Sequence edits in a minibinder designed against a PEP-CTERM protein

The target is a PEP-CTERM protein-sorting domain-containing protein from Pseudomonadota.

Target sequence: MTNFARFLTLLLAAAPMPAEATSFLFIRHAESTANAGTAATPQEVLDPPLTALGQQQALDLAKTLATYDVRAIYTSAYQRTKLTIAPTAAALGLAPVADARTNEWYFGDVKSVADLASLNGVIGQWAAGNTGARANLPNAESLDELAARVLPALQEIIDAHRNDSGTVVIVGHGAETGFVMPYFAKNVSAGFAFANPMRNTGIIQVDLVGGQPVVTNWQGIAVAVPEPATWTMMLVGFGMVAGAARYRRRRTMARIG

Starting binder sequence: MKSGESLEIQEARRQNKLHVKRFARFAELSAKIESGTATEAERAEHAELDIIVLKFFLKNIIG

In silico complex, binder last:
Amino acid sequence: MTNFARFLTLLLAAAPMPAEATSFLFIRHAESTANAGTAATPQEVLDPPLTALGQQQALDLAKTLATYDVRAIYTSAYQRTKLTIAPTAAALGLAPVADARTNEWYFGDVKSVADLASLNGVIGQWAAGNTGARANLPNAESLDELAARVLPALQEIIDAHRNDSGTVVIVGHGAETGFVMPYFAKNVSAGFAFANPMRNTGIIQVDLVGGQPVVTNWQGIAVAVPEPATWTMMLVGFGMVAGAARYRRRRTMARIG
Amino acid sequence: MKSGESLEIQEARRQNKLHVKRFARFAELSAKIESGTATEAERAEHAELDIIVLKFFLKNIIG
Repeated sequence: MTNFARFLTLLLAAAPMPAEATSFLFIRHAESTANAGTAATPQEVLDPPLTALGQQQALDLAKTLATYDVRAIYTSAYQRTKLTIAPTAAALGLAPVADARTNEWYFGDVKSVADLASLNGVIGQWAAGNTGARANLPNAESLDELAARVLPALQEIIDAHRNDSGTVVIVGHGAETGFVMPYFAKNVSAGFAFANPMRNTGIIQVDLVGGQPVVTNWQGIAVAVPEPATWTMMLVGFGMVAGAARYRRRRTMARIG
Repeated sequence: MKSGESLEIQEARRQNKLHVKRFARFAELSAKIESGTATEAERAEHAELDIIVLKFFLKNIIG
């Protein structure tokens, strides 16, 4: 065995093992009366309770999460996220930590169900790259504003648990989690996320690879994760792509600048 | 989650694929309407898709 081969072996043996790092499960709340179309008032649309089906989904989720070593639970400030995880929290003796920064995308000041018709246009603009688009409603959030409040909350959770083990559960919302995930974990594209909306109690697994969040499973869809050998081949490929992109950027900047 | 794919998951995936097609067409027509190049038939198609996509969002994405 050459000195170079022994040196590489020692470097690899010193690397942290990913299987011991904390995993993060991002979970969309169970079915609410707003999802079922049975919410009766604007206030109920904003902070709906669970339906009977949603209550059963919460009980089923507790069975699923019993197979994990859950160490901590986070929710948004809305009751539907708290109610979704309540059976799990009770079974495990854990106190969930609520964080309003992970509240659902705020559409704006909705006065009636008719105001919701404009949301398609906004999400269409985001999908086309106009992340500053917002509904024509008072106090409406753009995707940029949503991400600006959500990402720091997620980063704080990651930082609080990155040196731990086991599983952290984060119960959030479809738009808040699903549309922001590509900003948080770079191995999923906006196109993928928009094409694969979160189901009620759908689970996105995020693991840390080199200290960075990486989606490993999206509601049962395995997502490609760089392995050590794949990581080496990707670095060679990134060097070739980054070189070509830098060459093109340099030519573009010279013409502009 | 390591279980095999249930019938519920298969149906959800089928509905997501249909939604992807509908949303892509809706977005395409939205751009044509914004640029003033949409035909009357395309504006009518957009109006139909608007309702379908909104129902999907209310059920599956928002809330």

All structures and effects on binding described here are predicted by computation, and none has been measured.

The first variant carries Leu58→Phe, in the binder's second helix, and is predicted to be neutral. Neither it nor the starting design can be placed reliably on the target, so there are no dependable contacts to compare. The starting design remains the incumbent, the best design so far and the one to which the next edit is applied.

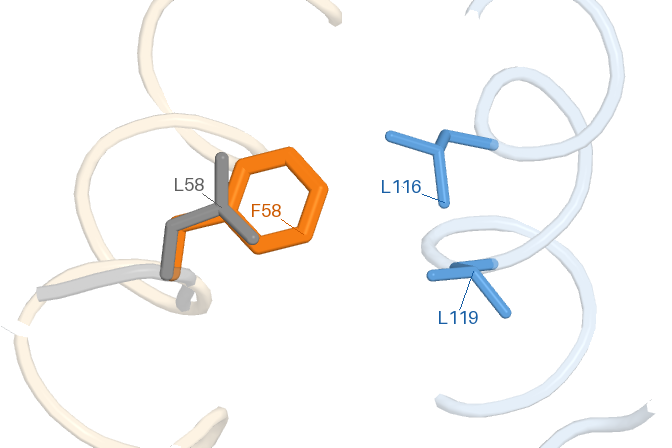
Binder edit Leu58→Phe, with the old side chain in gray, the new one in orange, and target residues Leu116 and Leu119 in blue. Each close-up shows one of several predicted models, with close polar atoms joined by dashes; the discussion ignores those that don't recur across predictions.

Val20→Ile, in the first helix, also leaves the modelled interaction essentially unchanged. Lengthening this branched side chain by one carbon leaves the binding mode as uncertain as before, and the edit is dropped.

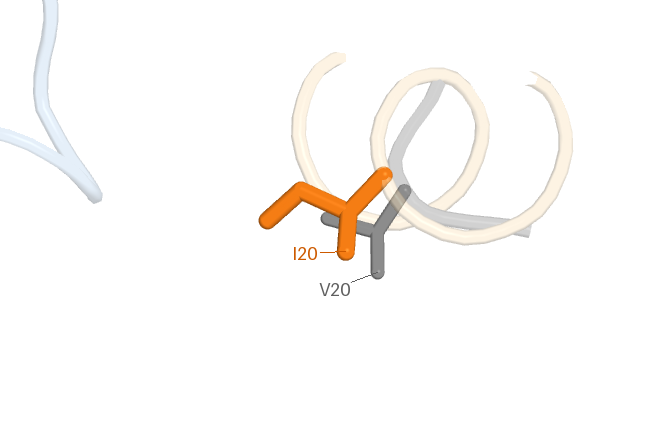
Val20→Ile, with the old binder superimposed on the new pose and no target residue near enough to draw.

Phe26→Trp, further along the first helix, is strongly favored by the calculation. The binder now takes a well-defined position, with Trp26 lying against target Asn120 and Gly121. Glycine leaves the neighboring backbone exposed, and the broad indole ring plausibly covers such a surface better than a phenyl ring does. This variant becomes the incumbent.

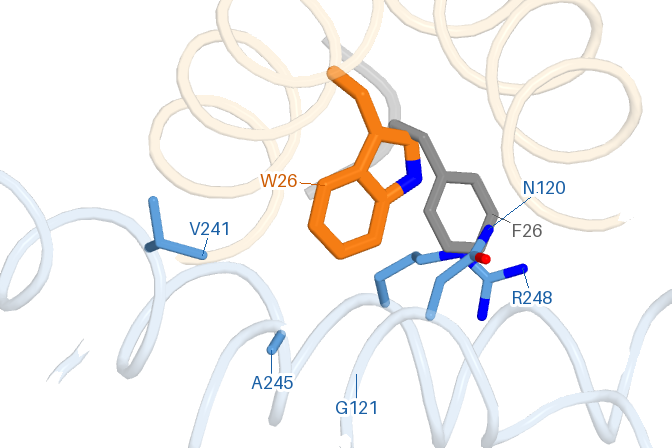
Phe26→Trp, shown with target Asn120, Gly121, Val241, Ala245 and Arg248.

The variant Leu58→Ile + Gly63→Leu is predicted to bind better. Position 58 only grazes the target with either side chain. At the binder's C-terminus, Leu63 keeps the backbone hydrogen bonds that glycine makes to target His29 and Arg80, adds one to Asn35 and rests against Ala34. Binder Ile62 gives up its own backbone bond to Asn35 but meets target Leu119, while binder Phe23 reaches target Ile123. The contacts suggest Leu63 as the larger contributor, although this variant cannot separate the edits. Both are carried forward.

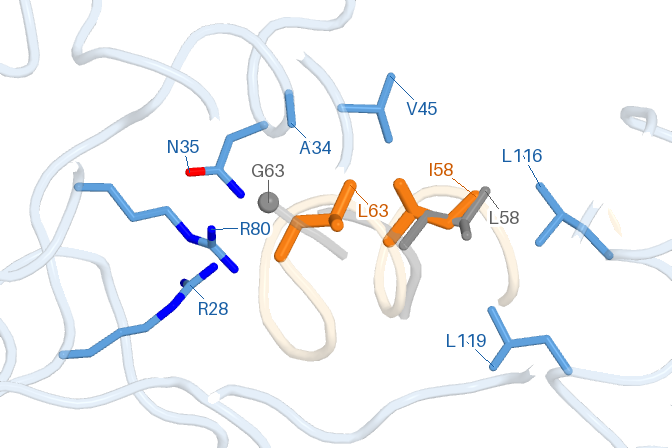
Leu58→Ile + Gly63→Leu, shown with target Arg28, Ala34, Asn35, Val45, Arg80, Leu116 and Leu119.

With Leu54→Ile + Phe57→Lys, both in the second helix, the modelled interaction gets much weaker. In the incumbent, Leu54 sits against target Leu119 and hydrogen-bonds through its backbone to Asn120, while Phe57 covers target Asn120 and Ile123. The variant has no reliable placement at all. A charge beside nonpolar Ile123 and a β-branched residue in the helix could each be costly, but their shares are unknown. Neither edit is kept.

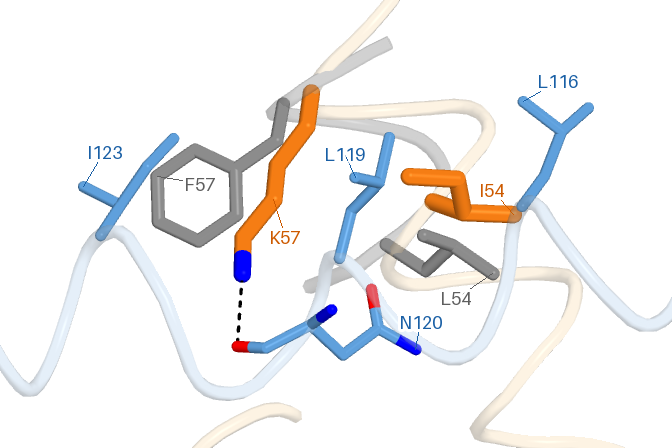
Leu54→Ile + Phe57→Lys, shown with target Leu116, Leu119, Asn120 and Ile123.

Leu54→Val is predicted to be deleterious. Valine keeps the backbone hydrogen bond to target Asn120 and leans on that residue, but loses leucine's packing against Leu119. The shorter side chain probably cannot reach this hydrophobic partner, and the incumbent stands.

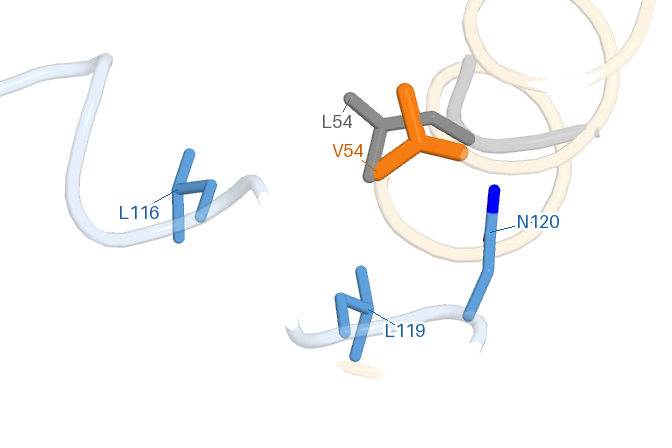
Leu54→Val beside target Leu116, Leu119 and Asn120.

Val53→Leu + Leu54→Gly is disfavored by the calculation. Both new residues merely brush target Asn120, whereas Val53 packs against it and Leu54 against target Leu119. Contacts also rearrange elsewhere: binder Ile62 and Leu63 gain backbone hydrogen bonds, but Asn60 loses one, and Phe23 and Ile61 part from target Ile123 and Phe179, respectively. Glycine removes a packing side chain and may loosen the helix, though Leu53 could contribute as well. The pair is discarded.

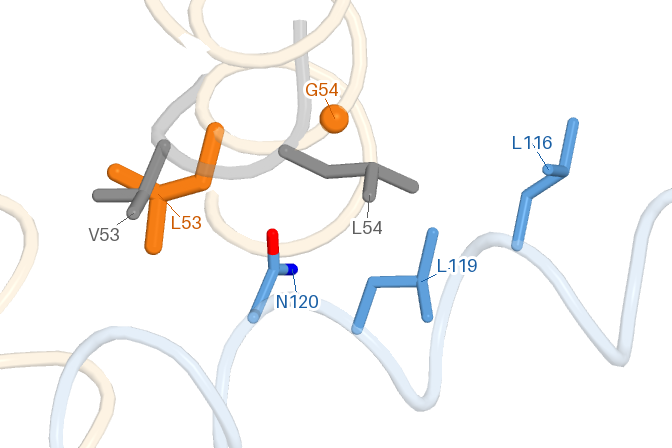
Val53→Leu + Leu54→Gly beside target Leu116, Leu119 and Asn120.

Asn16→Val, in the first helix, is expected to hurt considerably. Either residue lies against target Pro197, and the only packing lost is elsewhere, between binder Ile62 and target Leu119. These contacts do not explain so large an effect. Asn16 is retained.

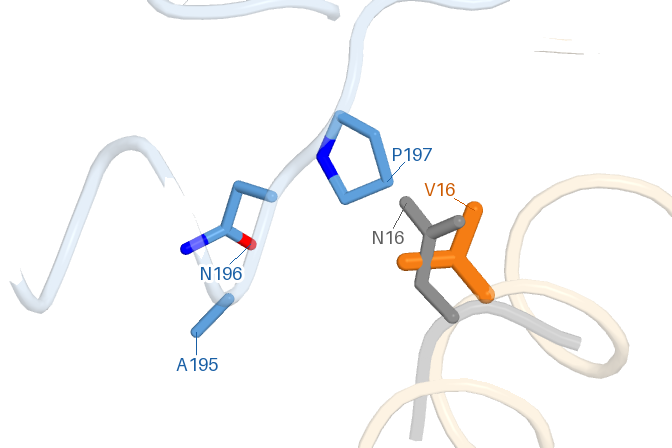
Asn16→Val, shown with target Ala195, Asn196 and Pro197.

The Leu54→Asp variant is predicted to bind worse. Aspartate leaves target Leu119, settles against Asn120 and hydrogen-bonds to the backbone of Gly121. The binder shifts, so that its Asn16, Val20 and Phe23 lose their respective contacts with target Pro197, Ala195 and Ile123. Instead, binder His19 engages target Phe194 and Pro197, and Phe23 moves to target Ala127. The new contacts apparently do not repay the lost packing, and the edit is set aside.

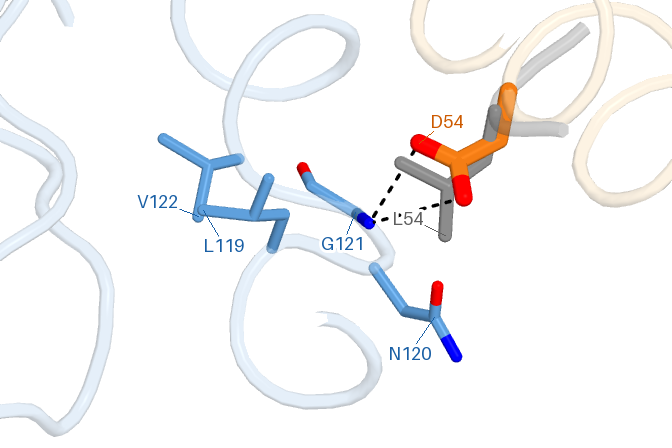
Leu54→Asp, with the old binder superimposed on the new pose, near target Leu119, Asn120, Gly121 and Val122.

Arg13→Leu, in the first helix, is predicted to be neutral. Arginine hydrogen-bonds to the backbone of target Gly220 and lies along Ile221, whereas leucine only skims Arg199. Binder Ala12 gains packing against that same target arginine. Either this compensates or the contacts of Arg13 matter little. The incumbent is unchanged.

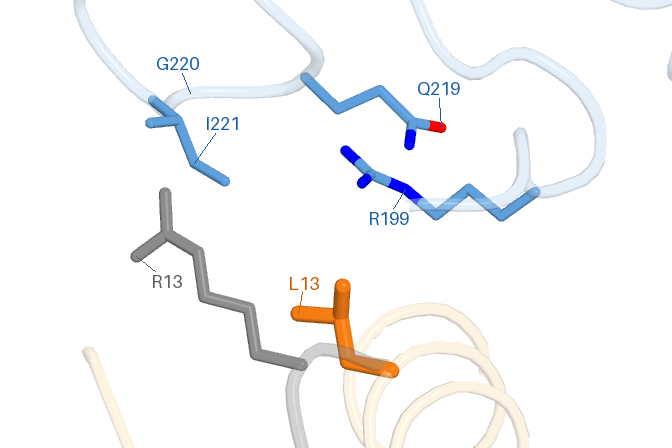
Arg13→Leu, shown with target Arg199, Gln219, Gly220 and Ile221.

The reversion Trp26→Phe makes the modelled interaction weaker. Phenylalanine still meets target Asn120 but does not extend to Gly121. Binder Leu54 and Ile62 both lose their packing against target Leu119, although Ile62 gains a backbone hydrogen bond to target Arg28. This supports the inference that the larger ring covers its own patch and also helps seat the other helix. Trp26 stays.

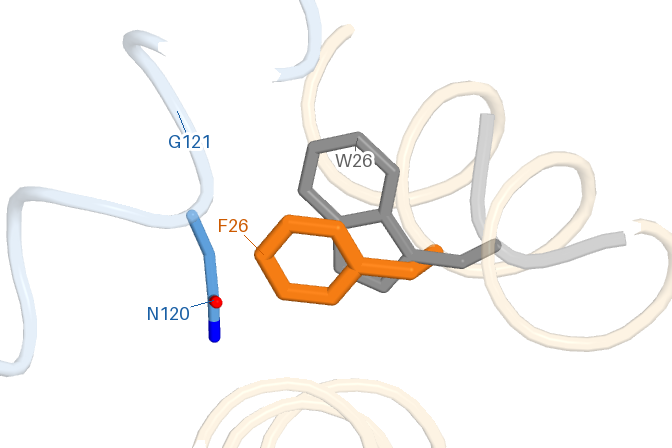
Trp26→Phe beside target Asn120 and Gly121.

Phe57→His is predicted to be highly beneficial. Histidine preserves the ring's contacts with target Asn120 and Ile123, adds packing against Leu119 and forms a hydrogen bond to Asn120. An imidazole is both flat and polar, which likely suits a site where an amide adjoins aliphatic side chains. Elsewhere, binder Arg13 and Asn16 gain hydrogen bonds to the target backbone at Gln219 and Pro197, respectively, while binder Asn60 loses its backbone bond to target Arg28 and Ile61 parts from Pro197. This variant becomes the incumbent.

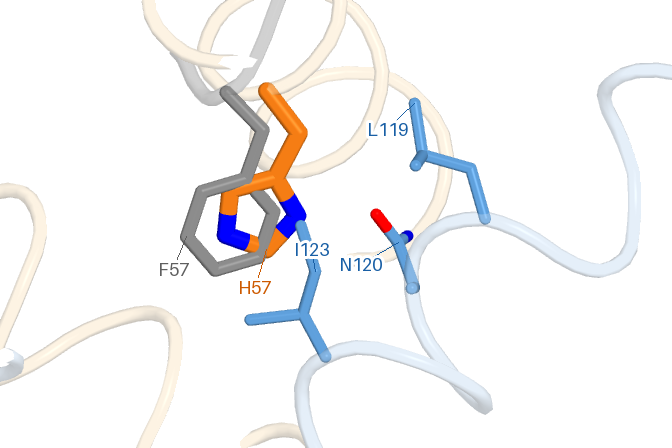
Phe57→His beside target Leu119, Asn120 and Ile123.

Asn16→Trp is strongly disfavored by the calculation. Tryptophan spreads over target Pro197, Met198 and Arg199 but forfeits asparagine's hydrogen bond to the Pro197 backbone. The bonds from binder Arg13 to target Gln219 and from binder Leu54 to target Asn120 also disappear, while a salt bridge forms between binder Lys59 and target Glu31. The bulky ring may disturb the fit even as it touches more of the target, and it is not adopted.

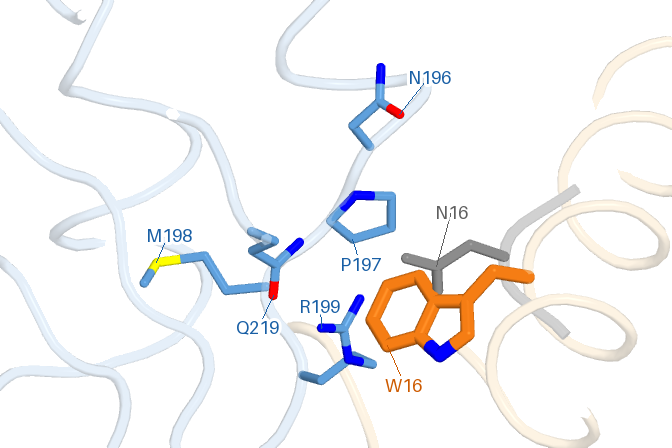
Asn16→Trp, shown with target Asn196, Pro197, Met198, Arg199 and Gln219.

Arg13→Phe + Leu63→Gln is expected neither to help nor to hurt. Phe13 trades the hydrogen bond to the backbone of target Gln219 for packing against Ile221. Gln63 reproduces leucine's backbone bonds to target His29 and Arg80 and its contact with Ala34, suggesting that this terminal position does not require a hydrophobic side chain. The incumbent is retained.

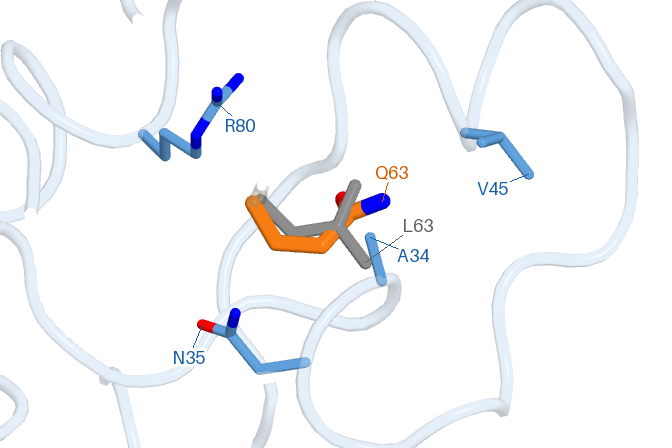
The Leu63→Gln edit, shown with target Ala34, Asn35, Val45 and Arg80.

The reversion Ile58→Leu is predicted to be neutral. Isoleucine now rests against target Leu116, and leucine reaches both Leu116 and Leu119, with a few contacts changing elsewhere. Either isomer seems to suit this nonpolar patch. That points to Gly63→Leu as the source of the earlier paired gain, with the caveat that His57 has since been introduced. Ile58 remains in place.

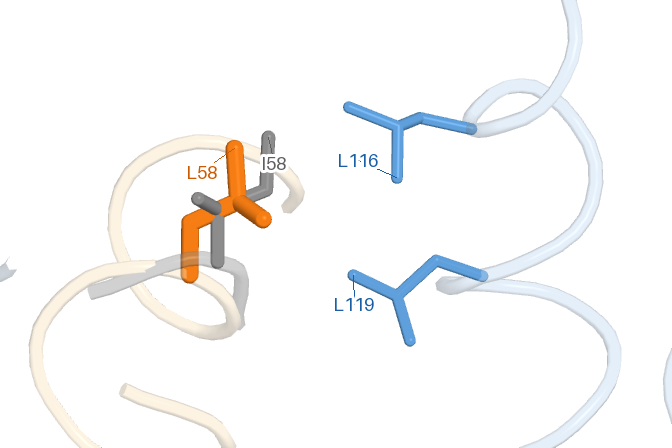
Ile58→Leu beside target Leu116 and Leu119.

With His57→Leu, the design is predicted to bind worse. Leucine maintains the hydrophobic contacts with target Leu119 and Ile123 but neither packs against Asn120 nor hydrogen-bonds to it. Binder Arg13 and Asn16 also lose their bonds to the target backbone. Nonpolar packing thus appears to supply only part of what histidine offers, and His57 is kept.

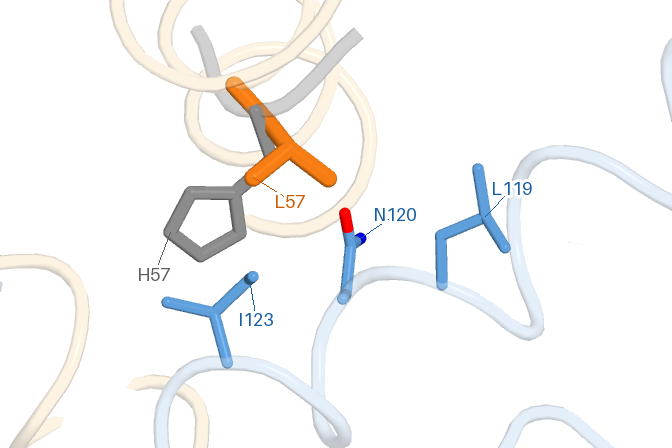
His57→Leu beside target Leu119, Asn120 and Ile123.

Asn16→Met is predicted to be severely deleterious. Methionine lies against target Pro197 and Arg199 but cannot donate the hydrogen bond to the Pro197 backbone. Contacts in the second helix are reshuffled, with losses that include binder Phe56 against target Pro197 and binder Ile61 against target Ile123. Even a flexible nonpolar chain seems a poor substitute for the small amide, and the edit is rejected.

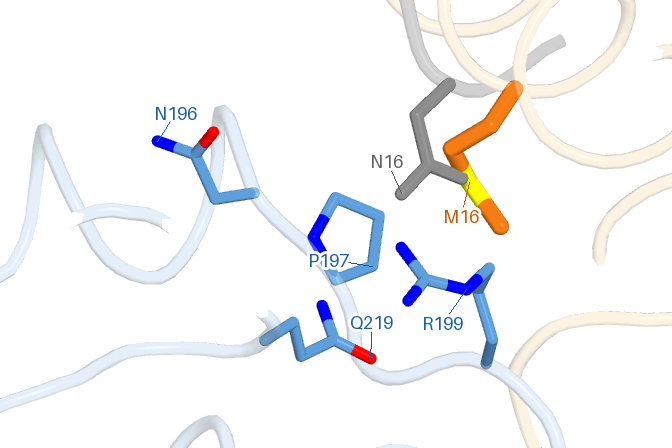
Asn16→Met, shown with target Asn196, Pro197, Arg199 and Gln219.

The best design overall carries Phe26→Trp + Phe57→His + Leu58→Ile + Gly63→Leu. It is predicted to bind far better than the starting design, and its interface is modelled with confidence.

Final binder sequence: MKSGESLEIQEARRQNKLHVKRFARWAELSAKIESGTATEAERAEHAELDIIVLKFHIKNIIL

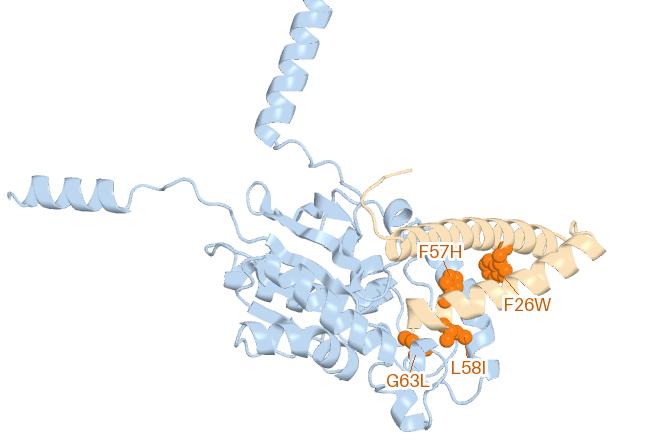
The whole final complex, with the target in pale blue, the binder in pale orange and the side chains that differ from the start as orange spheres.

Taken together, the predictions favor a binder that surrounds target Leu119, Asn120, Gly121 and Ile123. They prefer a broad aromatic ring at binder position 26, tryptophan over phenylalanine, and a ring that can also hydrogen-bond at position 57, histidine over phenylalanine or leucine. At position 54 they favor leucine, probably for its reach to target Leu119. Opposite target Pro197, they strongly favor the small, polar Asn16.

In the model, the binder's C-terminal end completes the interface. Ile61 and Ile62, which no variant alters, lie on a hydrophobic surface that includes target Trp105, and the backbone of residue 63 bonds to target His29 and Arg80. Leucine or glutamine appears acceptable at position 63, as does leucine or isoleucine at 58, and position 13 tolerates arginine, leucine or phenylalanine. The calculations argue against nonpolar replacements at position 16, whether small or large, against short or acidic residues at 54, and against combining Ile54 with Lys57.